# A two-helix binder on an archaeal adenylyltransferase

A phenylalanine projects from a helix of archaeal phosphopantetheine adenylyltransferase, beside a strand whose backbone is open to hydrogen bonding. That ring is the landmark of the site on this target, an enzyme of coenzyme A biosynthesis, where a 66-residue minibinder was modelled. Nothing here was measured experimentally: structures and binding effects alike are computational predictions.

Target sequence: MKKYSKVCLGGTFDKMHLGHESLLRTAFSLSDEIIIGLTSDVRAKINRSGEYINPYSERFESLNDFVSSNFKGHYSIVELNDNWGPGVFDESLNAIIVSEETEKVATELNVNRKLKGLKELEIVVIPLVLAKDGRRISSTRIRNKEINIEGSKA

Starting binder: SMEYLKRLVRNLQSEIRFFKEFIRSFVRHVNEGNVEKARDYFNLVLSSKKNIDLILELIKRELEAM

The predicted pose of the binder on its target:
Amino acid sequence: MKKYSKVCLGGTFDKMHLGHESLLRTAFSLSDEIIIGLTSDVRAKINRSGEYINPYSERFESLNDFVSSNFKGHYSIVELNDNWGPGVFDESLNAIIVSEETEKVATELNVNRKLKGLKELEIVVIPLVLAKDGRRISSTRIRNKEINIEGSKA
Amino acid sequence: SMEYLKRLVRNLQSEIRFFKEFIRSFVRHVNEGNVEKARDYFNLVLSSKKNIDLILELIKRELEAM
């Protein structure tokens, strides 16, 4: 039996790496029902000026293929056009999976859920996944060819 | 490939499961007069429909290539 009946997580999922895998693996280990937020093209480019980000349809296809290849649970991908997609306000959600970098987002989400009359989510924080140089793995570093998706020098 | 087609079918089944759930919640909130929550669930229904359409297009392309 899984710990939670339904969980959520979110991201841009452009250039899948070990950090994304860790979030997804944690979510699917804790629940058989997952809502995955996937940022719109507009939102994905915030703070990424000058970087090429794959279009939503390609990120959607890649994420679907990755998840279905590695996990057996049920999931739905929900587009995030703002800070909060409608999926994070699902009444049956029990938990949100975040990294140490994004823990604050979960705290803010719970404030907004309470304002809507919804129960607070448990916040599951996973540690940052580090590259071999001791710095975090990020899609920006992979796009810049500093590291590969496994965190090794590219 | 047949392996990719099987994954697409599983994606479709998963999304349909959520689609039905979101519709049920939408209808419930409409019947209860909860407009704000009904709007949230209607947006989830639309999101799920968009995903189903994308997955069906991928299935169509894969079948045509086989």
């Amino acid at each position: 039996m899984k710990k939670y009946s339904k969980v959520c997580l979110g991201g841009t999922f452009d250039k899948m790496h070990l950090g994304h895998e860790s979030l997804l693996r944690t979510a699917f280990s804790l629940s058989d029902e997952i809502i995955i937020g996937l940022t719109s093209d507009v939102r994905a480019k915030i703070n990424r000026s000058g970087e090429y980000i794959n279009p939503y349809s390609e990120r959607f296809e890649s994420l679907n293929d990755f998840v279905s290849s590695n996990f057996k649970g049920h999931y739905s991908i929900v587009e995030l056009n703002d800070n909060w997609g409608p999926g994070v306000f699902d009444e049956s959600l029990n938990a949100i999976i975040v990294s140490e970098e994004t823990e604050k987002v979960a705290t803010e989400l719970n404030v907004n859920r309470k304002l809507k009359g919804l129960k607070e989510l448990e916040i599951v924080v996973i540690p940052l996944v580090l590259a071999k140089d001791g710095r975090r793995i990020s899609s920006t570093r992979i796009r810049n060819k500093e590291i590969n998706i496994e965190g090794s020098k590219a | 490939s047949m392996e990719y087609l099987k994954r697409l079918v599983r994606n479709l089944q998963s999304e349909i499961r959520f689609f039905k759930e979101f519709i049920r919640s939408f209808v419930r909130h409409v019947n209860e007069g909860n407009v704000e929550k009904a709007r949230d669930y209607f947006n989830l229904v639309l999101s799920s429909k968009k995903n189903i359409d994308l997955i069906l297009e991928l299935i169509k392309r894969e079948l045509e290539a086989m």

The binder laid two helices across the site. Each mutant was made from the best design so far, called the reference, and compared with it. Changes were carried forward only when a mutant became the new reference.

## The first helix and the target's exposed strand

The first mutant, p.Ser14Tyr, replaced a serine on binder helix 1 that hydrogen-bonded to the backbone of target Tyr75. Predicted binding was greatly reduced. The mutant could not be placed reliably on the target, so its contacts were unknown. A serine lying so near the target's backbone probably left no room for an aromatic ring.

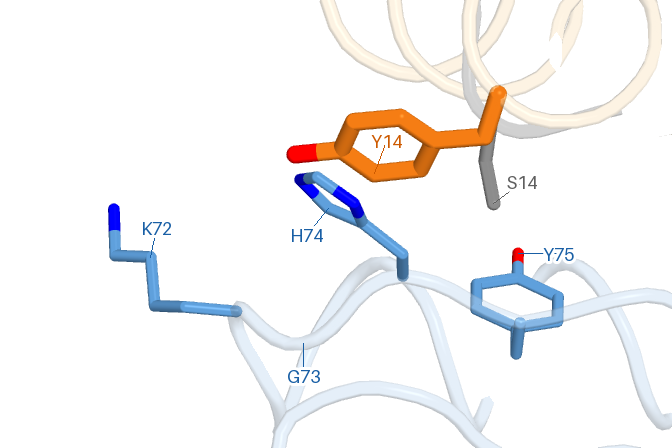
The p.Ser14Tyr change near target His74 and Tyr75, with the old side chain in gray, the new one in orange and target residues in blue. These views use one predicted model apiece and draw its polar contacts as dashes; the description keeps to bonds found in a majority of the models.

Next, p.Phe18Ala was paired with p.Glu36Gln. Binder Phe18 had rested against target Glu33, His74, Tyr75 and Ser76, while Glu36, on binder helix 2, grazed target Lys116. The pair was predicted to be neutral. Ala18 only brushed Ser76, Gln36 had no lasting partner, and binder Glu15 lost its hold on Ser76. New packing may have compensated, as binder Phe22 met target Val78 and binder Asp40 met target Phe89.

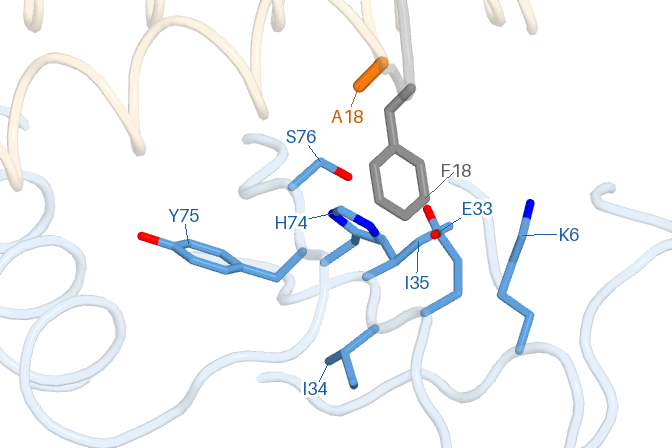
The p.Phe18Ala change beside target Glu33, His74, Tyr75 and Ser76.

With p.Glu21Leu, the binder exchanged a glutamate that formed a salt bridge with target Lys6 but also sat near the like charges of target Glu33 and Asp90. This was computed to be strongly unfavorable. No dependable bound arrangement emerged, though a plausible reading is that a greasy side chain suited this charged patch poorly.

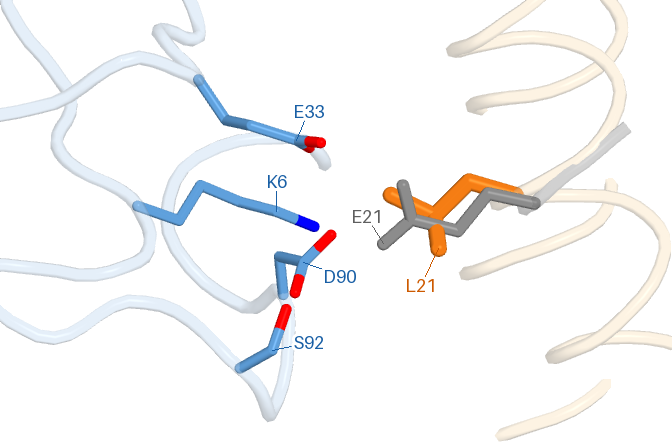
The p.Glu21Leu mutant laid onto the reference's pose, near target Lys6, Glu33 and Asp90.

At the same position, p.Glu21Asp shortened the side chain that reached target Lys6 by one carbon. Predicted binding was essentially unchanged. Asp21 lost the salt bridge and stayed near target Glu33, but no longer approached Asp90. The bridge itself therefore seemed dispensable, perhaps because some repulsion disappeared along with it.

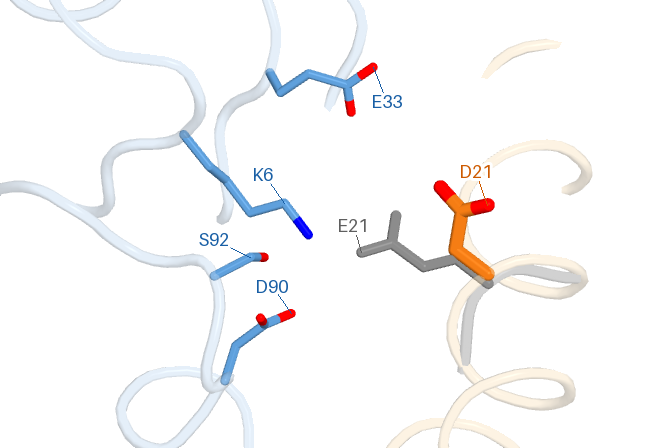
The p.Glu21Asp change among target Lys6, Glu33, Asp90 and Ser92.

The change p.Asn11Gln lengthened a helix 1 amide that lay against target Asn64 and hydrogen-bonded to target Tyr75. It was predicted to be neutral. Gln11 preserved both interactions and added packing against Tyr75, so the longer amide apparently did much the same job.

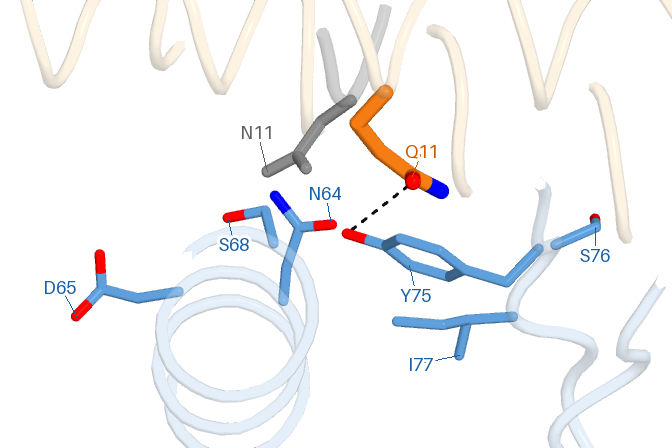
The p.Asn11Gln change beside target Asn64 and Tyr75.

## The strand and its flanking helices and loops

On binder helix 2, p.Ser47Trp replaced a serine in glancing contact with target Ile77, Val78 and Glu79. Predicted binding was reduced. The indole packed against target Tyr56 and Glu79, but binder Lys50 lost its salt bridge to Glu79, and binder Tyr4 and Asn11 lost some packing. Accommodating the ring seems to have cost more than its new contacts returned.

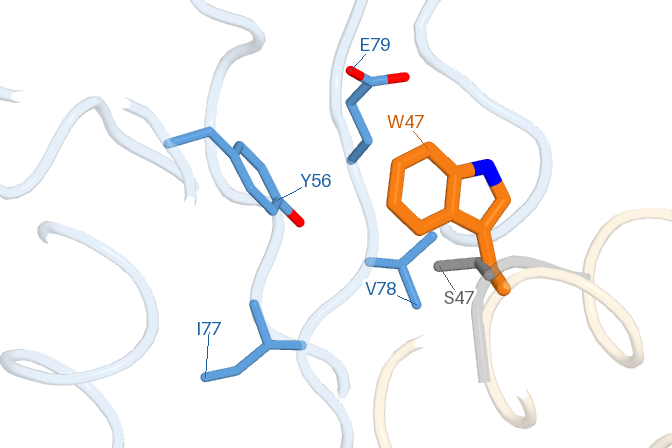
The p.Ser47Trp change with target Tyr56, Ile77, Val78 and Glu79.

Another mutant, p.Phe18Trp, enlarged the binder ring that covered target Glu33 and the stretch from His74 to Ser76. It was predicted to be deleterious, and its position on the target was uncertain. Since alanine had been tolerated here alongside another change, excess bulk may have mattered more than lost packing.

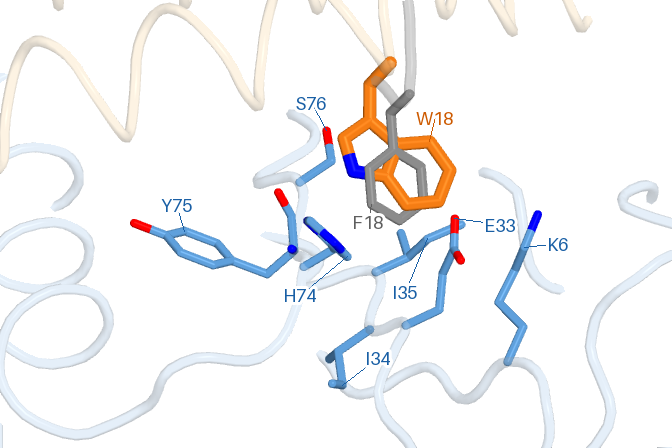
The p.Phe18Trp change near target Glu33, Ile35, His74 and Ser76.

The changes p.Arg10Leu and p.Tyr41Asn came together. Binder Arg10 had touched target Ser68 and hydrogen-bonded to its backbone, near the like charge of target Lys72. Binder Tyr41 had similarly leaned on target Glu91 and bonded to its backbone. The combination was computed to be highly unfavorable, and it yielded no trustworthy model of the complex. Losing backbone hydrogen bonds at separate ends of the site could explain this, but neither change was tested alone.

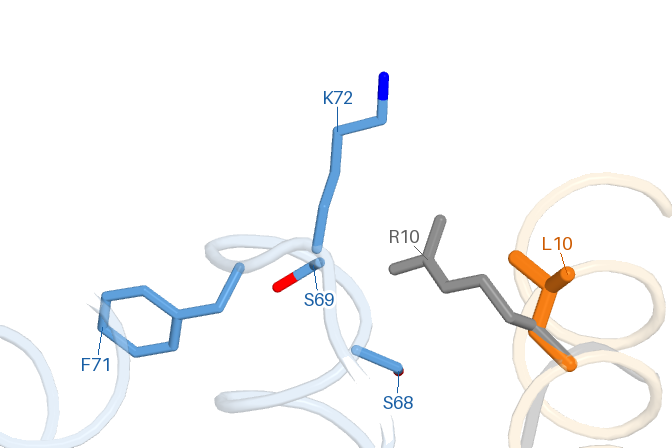
The p.Arg10Leu change beside target Ser68, Ser69 and Lys72.

In p.Asp40Glu, a helix 2 acid that paired with target Lys116 grew by one carbon. Predicted binding was reduced. Glu40 kept the salt bridge and packed against target Phe89. Elsewhere, binder Tyr4 and Asn11 lost packing while other contacts formed, so the contacts offered no clear explanation.

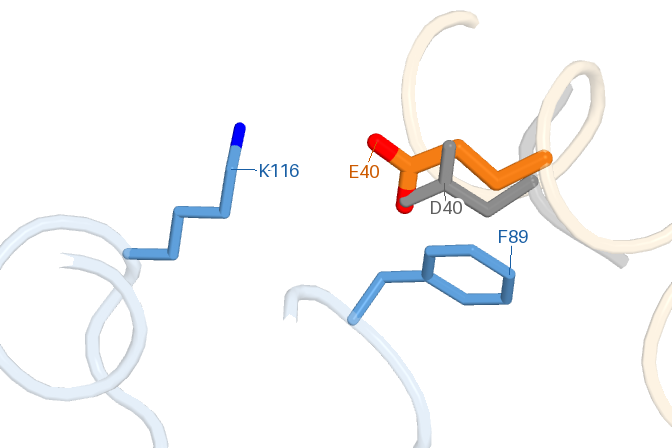
The p.Asp40Glu change with target Phe89 and Lys116.

## Around target Phe60, Glu33 and Phe89

One mutant combined p.Asn11Ser with p.Ile55Gln. Binder Asn11 had contacted target Asn64 and Tyr75, and Ile55, on binder helix 2, had rested on the landmark ring, target Phe60. Predicted binding was greatly improved, and this mutant became the reference.

Ser11 hydrogen-bonded to both Asn64 and Tyr75, while Gln55 still lay against Phe60. Binder Glu15 gained a hydrogen bond to the backbone of target Ile77, and binder Phe18 and Phe22 reached target Ile35, although binder Tyr4 let go of target Glu61 and Asp65. Helix 1 may have settled more snugly against the target's strands. The gain could not be assigned to either change alone.

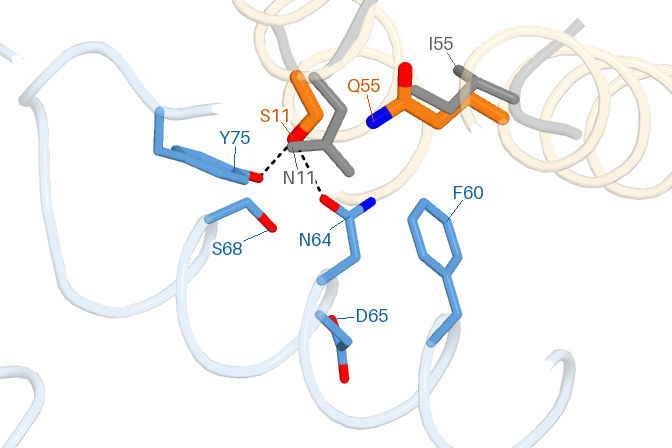
The p.Asn11Ser and p.Ile55Gln changes around target Phe60, Asn64 and Tyr75.

From that reference came p.Arg17Lys with p.Gln55Val. Binder Arg17 had formed a salt bridge with target Glu33 and lain along His74, while Gln55 touched target Phe60. The pair was predicted to be deleterious. Both new residues kept those contacts, but binder Phe22 left target Ile35, and binder Asp40 and Tyr41 left target Phe89. With binder Tyr4 back on target Asp65, this suggested a partial return to the earlier seating, which either change might have caused.

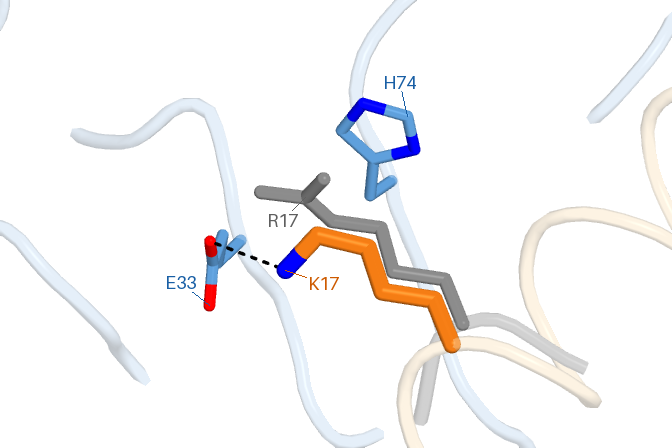
The p.Arg17Lys change beside target Glu33 and His74.

Near the start of binder helix 2, p.Lys37Phe replaced a lysine that formed a salt bridge with target Glu91. It was computed to be favorable and joined the reference. Phe37 packed against target Phe89 and Leu118, and binder His29 regained a hydrogen bond to Glu91, although binder Glu36 lost a salt bridge to target Lys116. Covering a hydrophobic patch probably outweighed the lost charge pairs, which often contribute little when exposed to water.

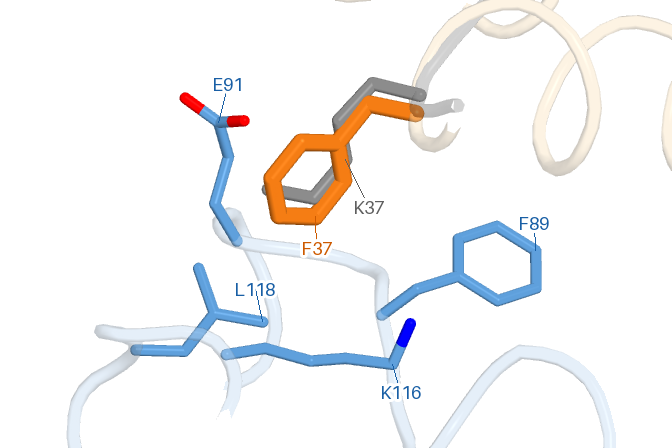
The p.Lys37Phe change among target Phe89, Glu91, Lys116 and Leu118.

## Between the target's helix and strand

The change p.Asn51Ser shortened a helix 2 residue that touched target Tyr56 and Phe60 and hydrogen-bonded to Tyr56 and the backbone of Ile77. It was predicted to be beneficial and was carried forward. Ser51 gave up Tyr56 but kept the Phe60 contact and the backbone bond. Binder Ser47 now packed against target Val78, and binder Gln55 hydrogen-bonded to target Asn64, suggesting that the smaller residue let its neighbors draw closer.

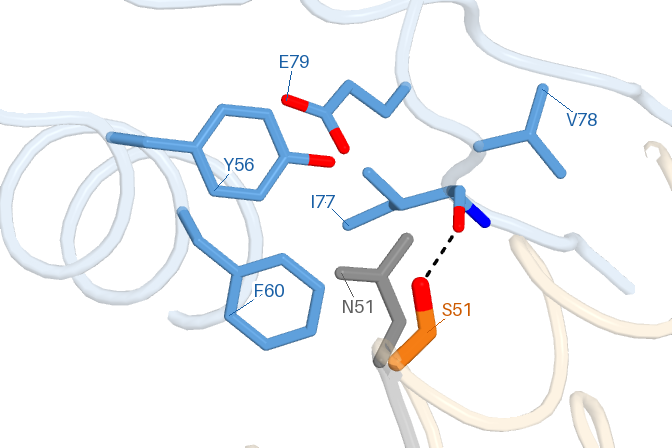
The p.Asn51Ser change with target Tyr56, Phe60, Ile77 and Val78.

On helix 1, p.Glu15Met was combined with p.Arg17Asn. Binder Glu15 had hydrogen-bonded to target Ser76 and the Ile77 backbone, and binder Arg17 had engaged target Glu33 and His74. Predicted binding was about unchanged, so the reference stood. Met15 packed against target Phe60 and Ser76, whereas Asn17 found no consistent partner. The methionine's packing, with new contacts from binder Ser11 and Ser14, may have balanced the lost polar interactions.

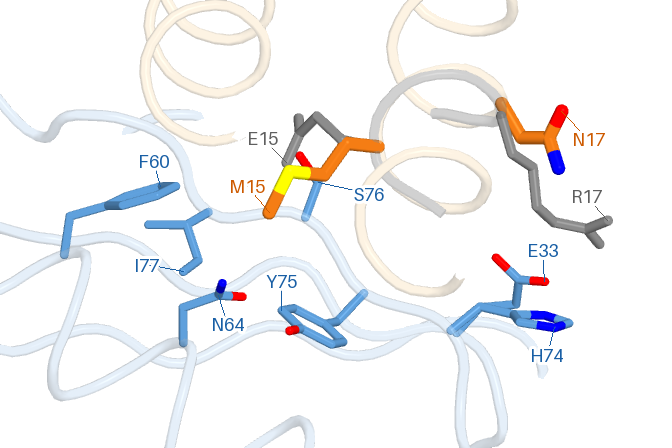
The p.Glu15Met and p.Arg17Asn changes near target Glu33, Phe60, His74 and Ser76.

Next, p.Ser51Tyr replaced the binder serine that touched target Phe60 and bonded to the Ile77 backbone. This was predicted to be strongly deleterious. Tyr51 spread over target Phe60, Tyr75, Ser76 and Ile77 and hydrogen-bonded to Asn64. However, neither it nor binder Glu15 now bonded to the Ile77 backbone, and binder Gln55 came off Phe60. Despite its broad contact, the ring probably acted as a wedge between binder and strand.

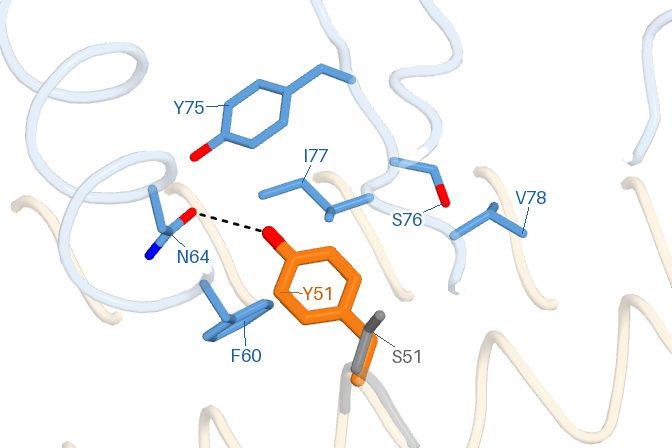
The p.Ser51Tyr change among target Phe60, Asn64, Tyr75 and Ile77.

With p.Glu15Val, a short branched side chain replaced the binder glutamate bonded to target Ser76 and Ile77. The effect was predicted to be neutral. Val15 only skimmed target Tyr75 and Ser76, and binder Ser14 moved its hydrogen bond from the Tyr75 backbone to target His74. The glutamate's bonds may have done little more than repay the cost of stripping water from its charge.

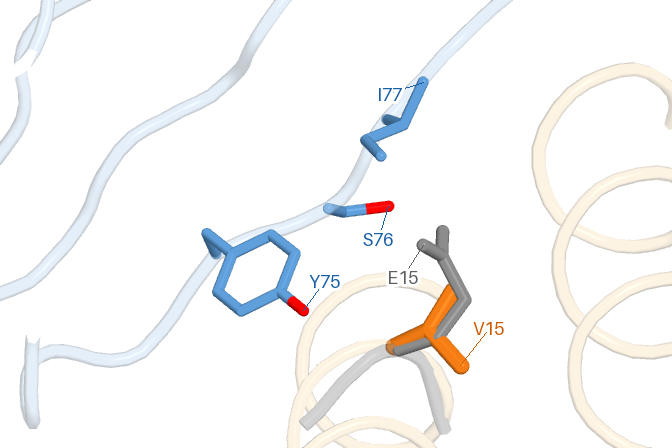
The p.Glu15Val change along target Tyr75, Ser76 and Ile77.

## The target's helix face and charged rim

Early in binder helix 1, p.Arg7Gln replaced an arginine that formed a salt bridge with target Asp65 and hydrogen bonds with Ser68 and Ser69. Predicted binding was effectively unchanged. Gln7 retained only packing against Ser69, but binder Tyr4 now touched Asp65 and hydrogen-bonded to it, which possibly made up the difference.

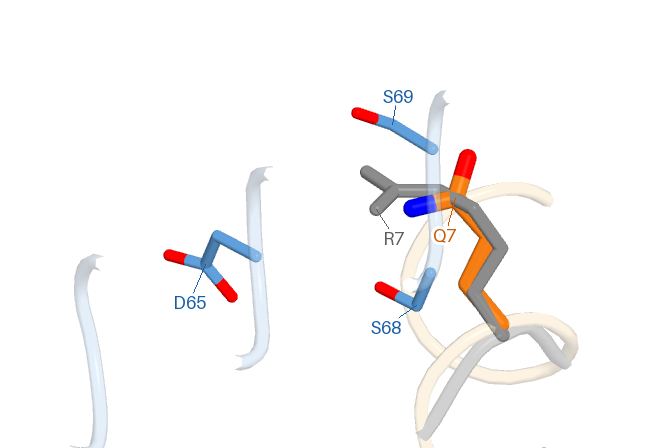
The p.Arg7Gln change beside target Asp65, Ser68 and Ser69.

The change p.Gln55Ser trimmed the binder glutamine that lay on target Phe60 and bonded to Asn64. It was predicted to be neutral. Ser55 scarcely reached Phe60, while binder Leu58 gained contact with the ring. The neighboring leucine may have covered the surface that glutamine vacated.

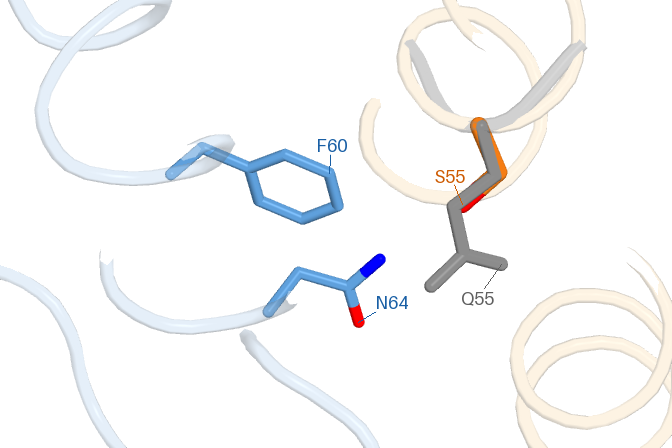
The p.Gln55Ser change with target Phe60 and Asn64.

In p.Glu21Trp, an indole replaced the binder glutamate that paired with target Lys6 near Glu33. The mutant was computed to be unfavorable. Trp21 made only faint contact with target Lys6, Asp90 and Ser92, and binder Phe18 lost its packing against Lys6. Taken with the leucine and aspartate mutants, this suggested that the position needed an acidic or at least polar side chain, even without a direct salt bridge.

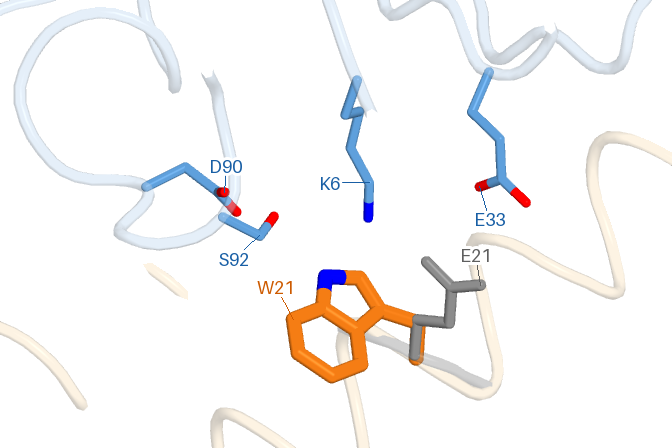
The p.Glu21Trp change among target Lys6, Glu33, Asp90 and Ser92.

## The whole interface

The best design overall carried p.Asn11Ser, p.Lys37Phe, p.Asn51Ser and p.Ile55Gln. Its predicted binding was greatly improved over the start, and its interface was modelled with confidence.

Final binder: SMEYLKRLVRSLQSEIRFFKEFIRSFVRHVNEGNVEFARDYFNLVLSSKKSIDLQLELIKRELEAM

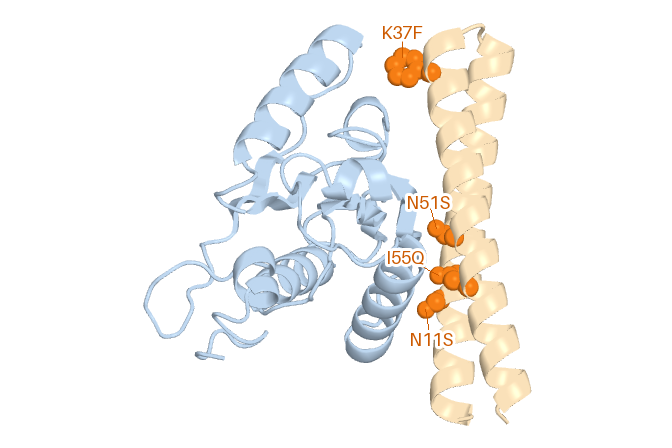
The final complex, with the target in pale blue, the binder in pale orange and side chains that differ from the start as orange spheres.

The predictions favored small polar side chains facing the target's strand from Tyr75 to Glu79, where binder serines 11, 14, 47 and 51 all made hydrogen bonds. Hydrophobic packing flanked them: binder Phe37, Tyr41 and Leu44 gathered around target Phe89, binder Leu54 covered target Phe60, and binder Phe18 and Phe22 met target Ile35. Of these packing residues, only Phe37 was individually shown to improve on its predecessor in predicted binding.

At the rim, the predictions favored an acid at binder position 21 and aspartate over glutamate at 40. They also supported keeping binder Arg10 and Tyr41, which were changed only together. Binder positions 7, 15 and 55 were more forgiving, with a tentative preference for a polar residue at 55.

The changes to avoid were large aromatics at binder positions 14, 47 and 51, tryptophan at 18, and hydrophobic residues at 21. As modelled, this target preferred a binder that lay close against its exposed strand and placed its hydrophobic bulk on the patches to either side.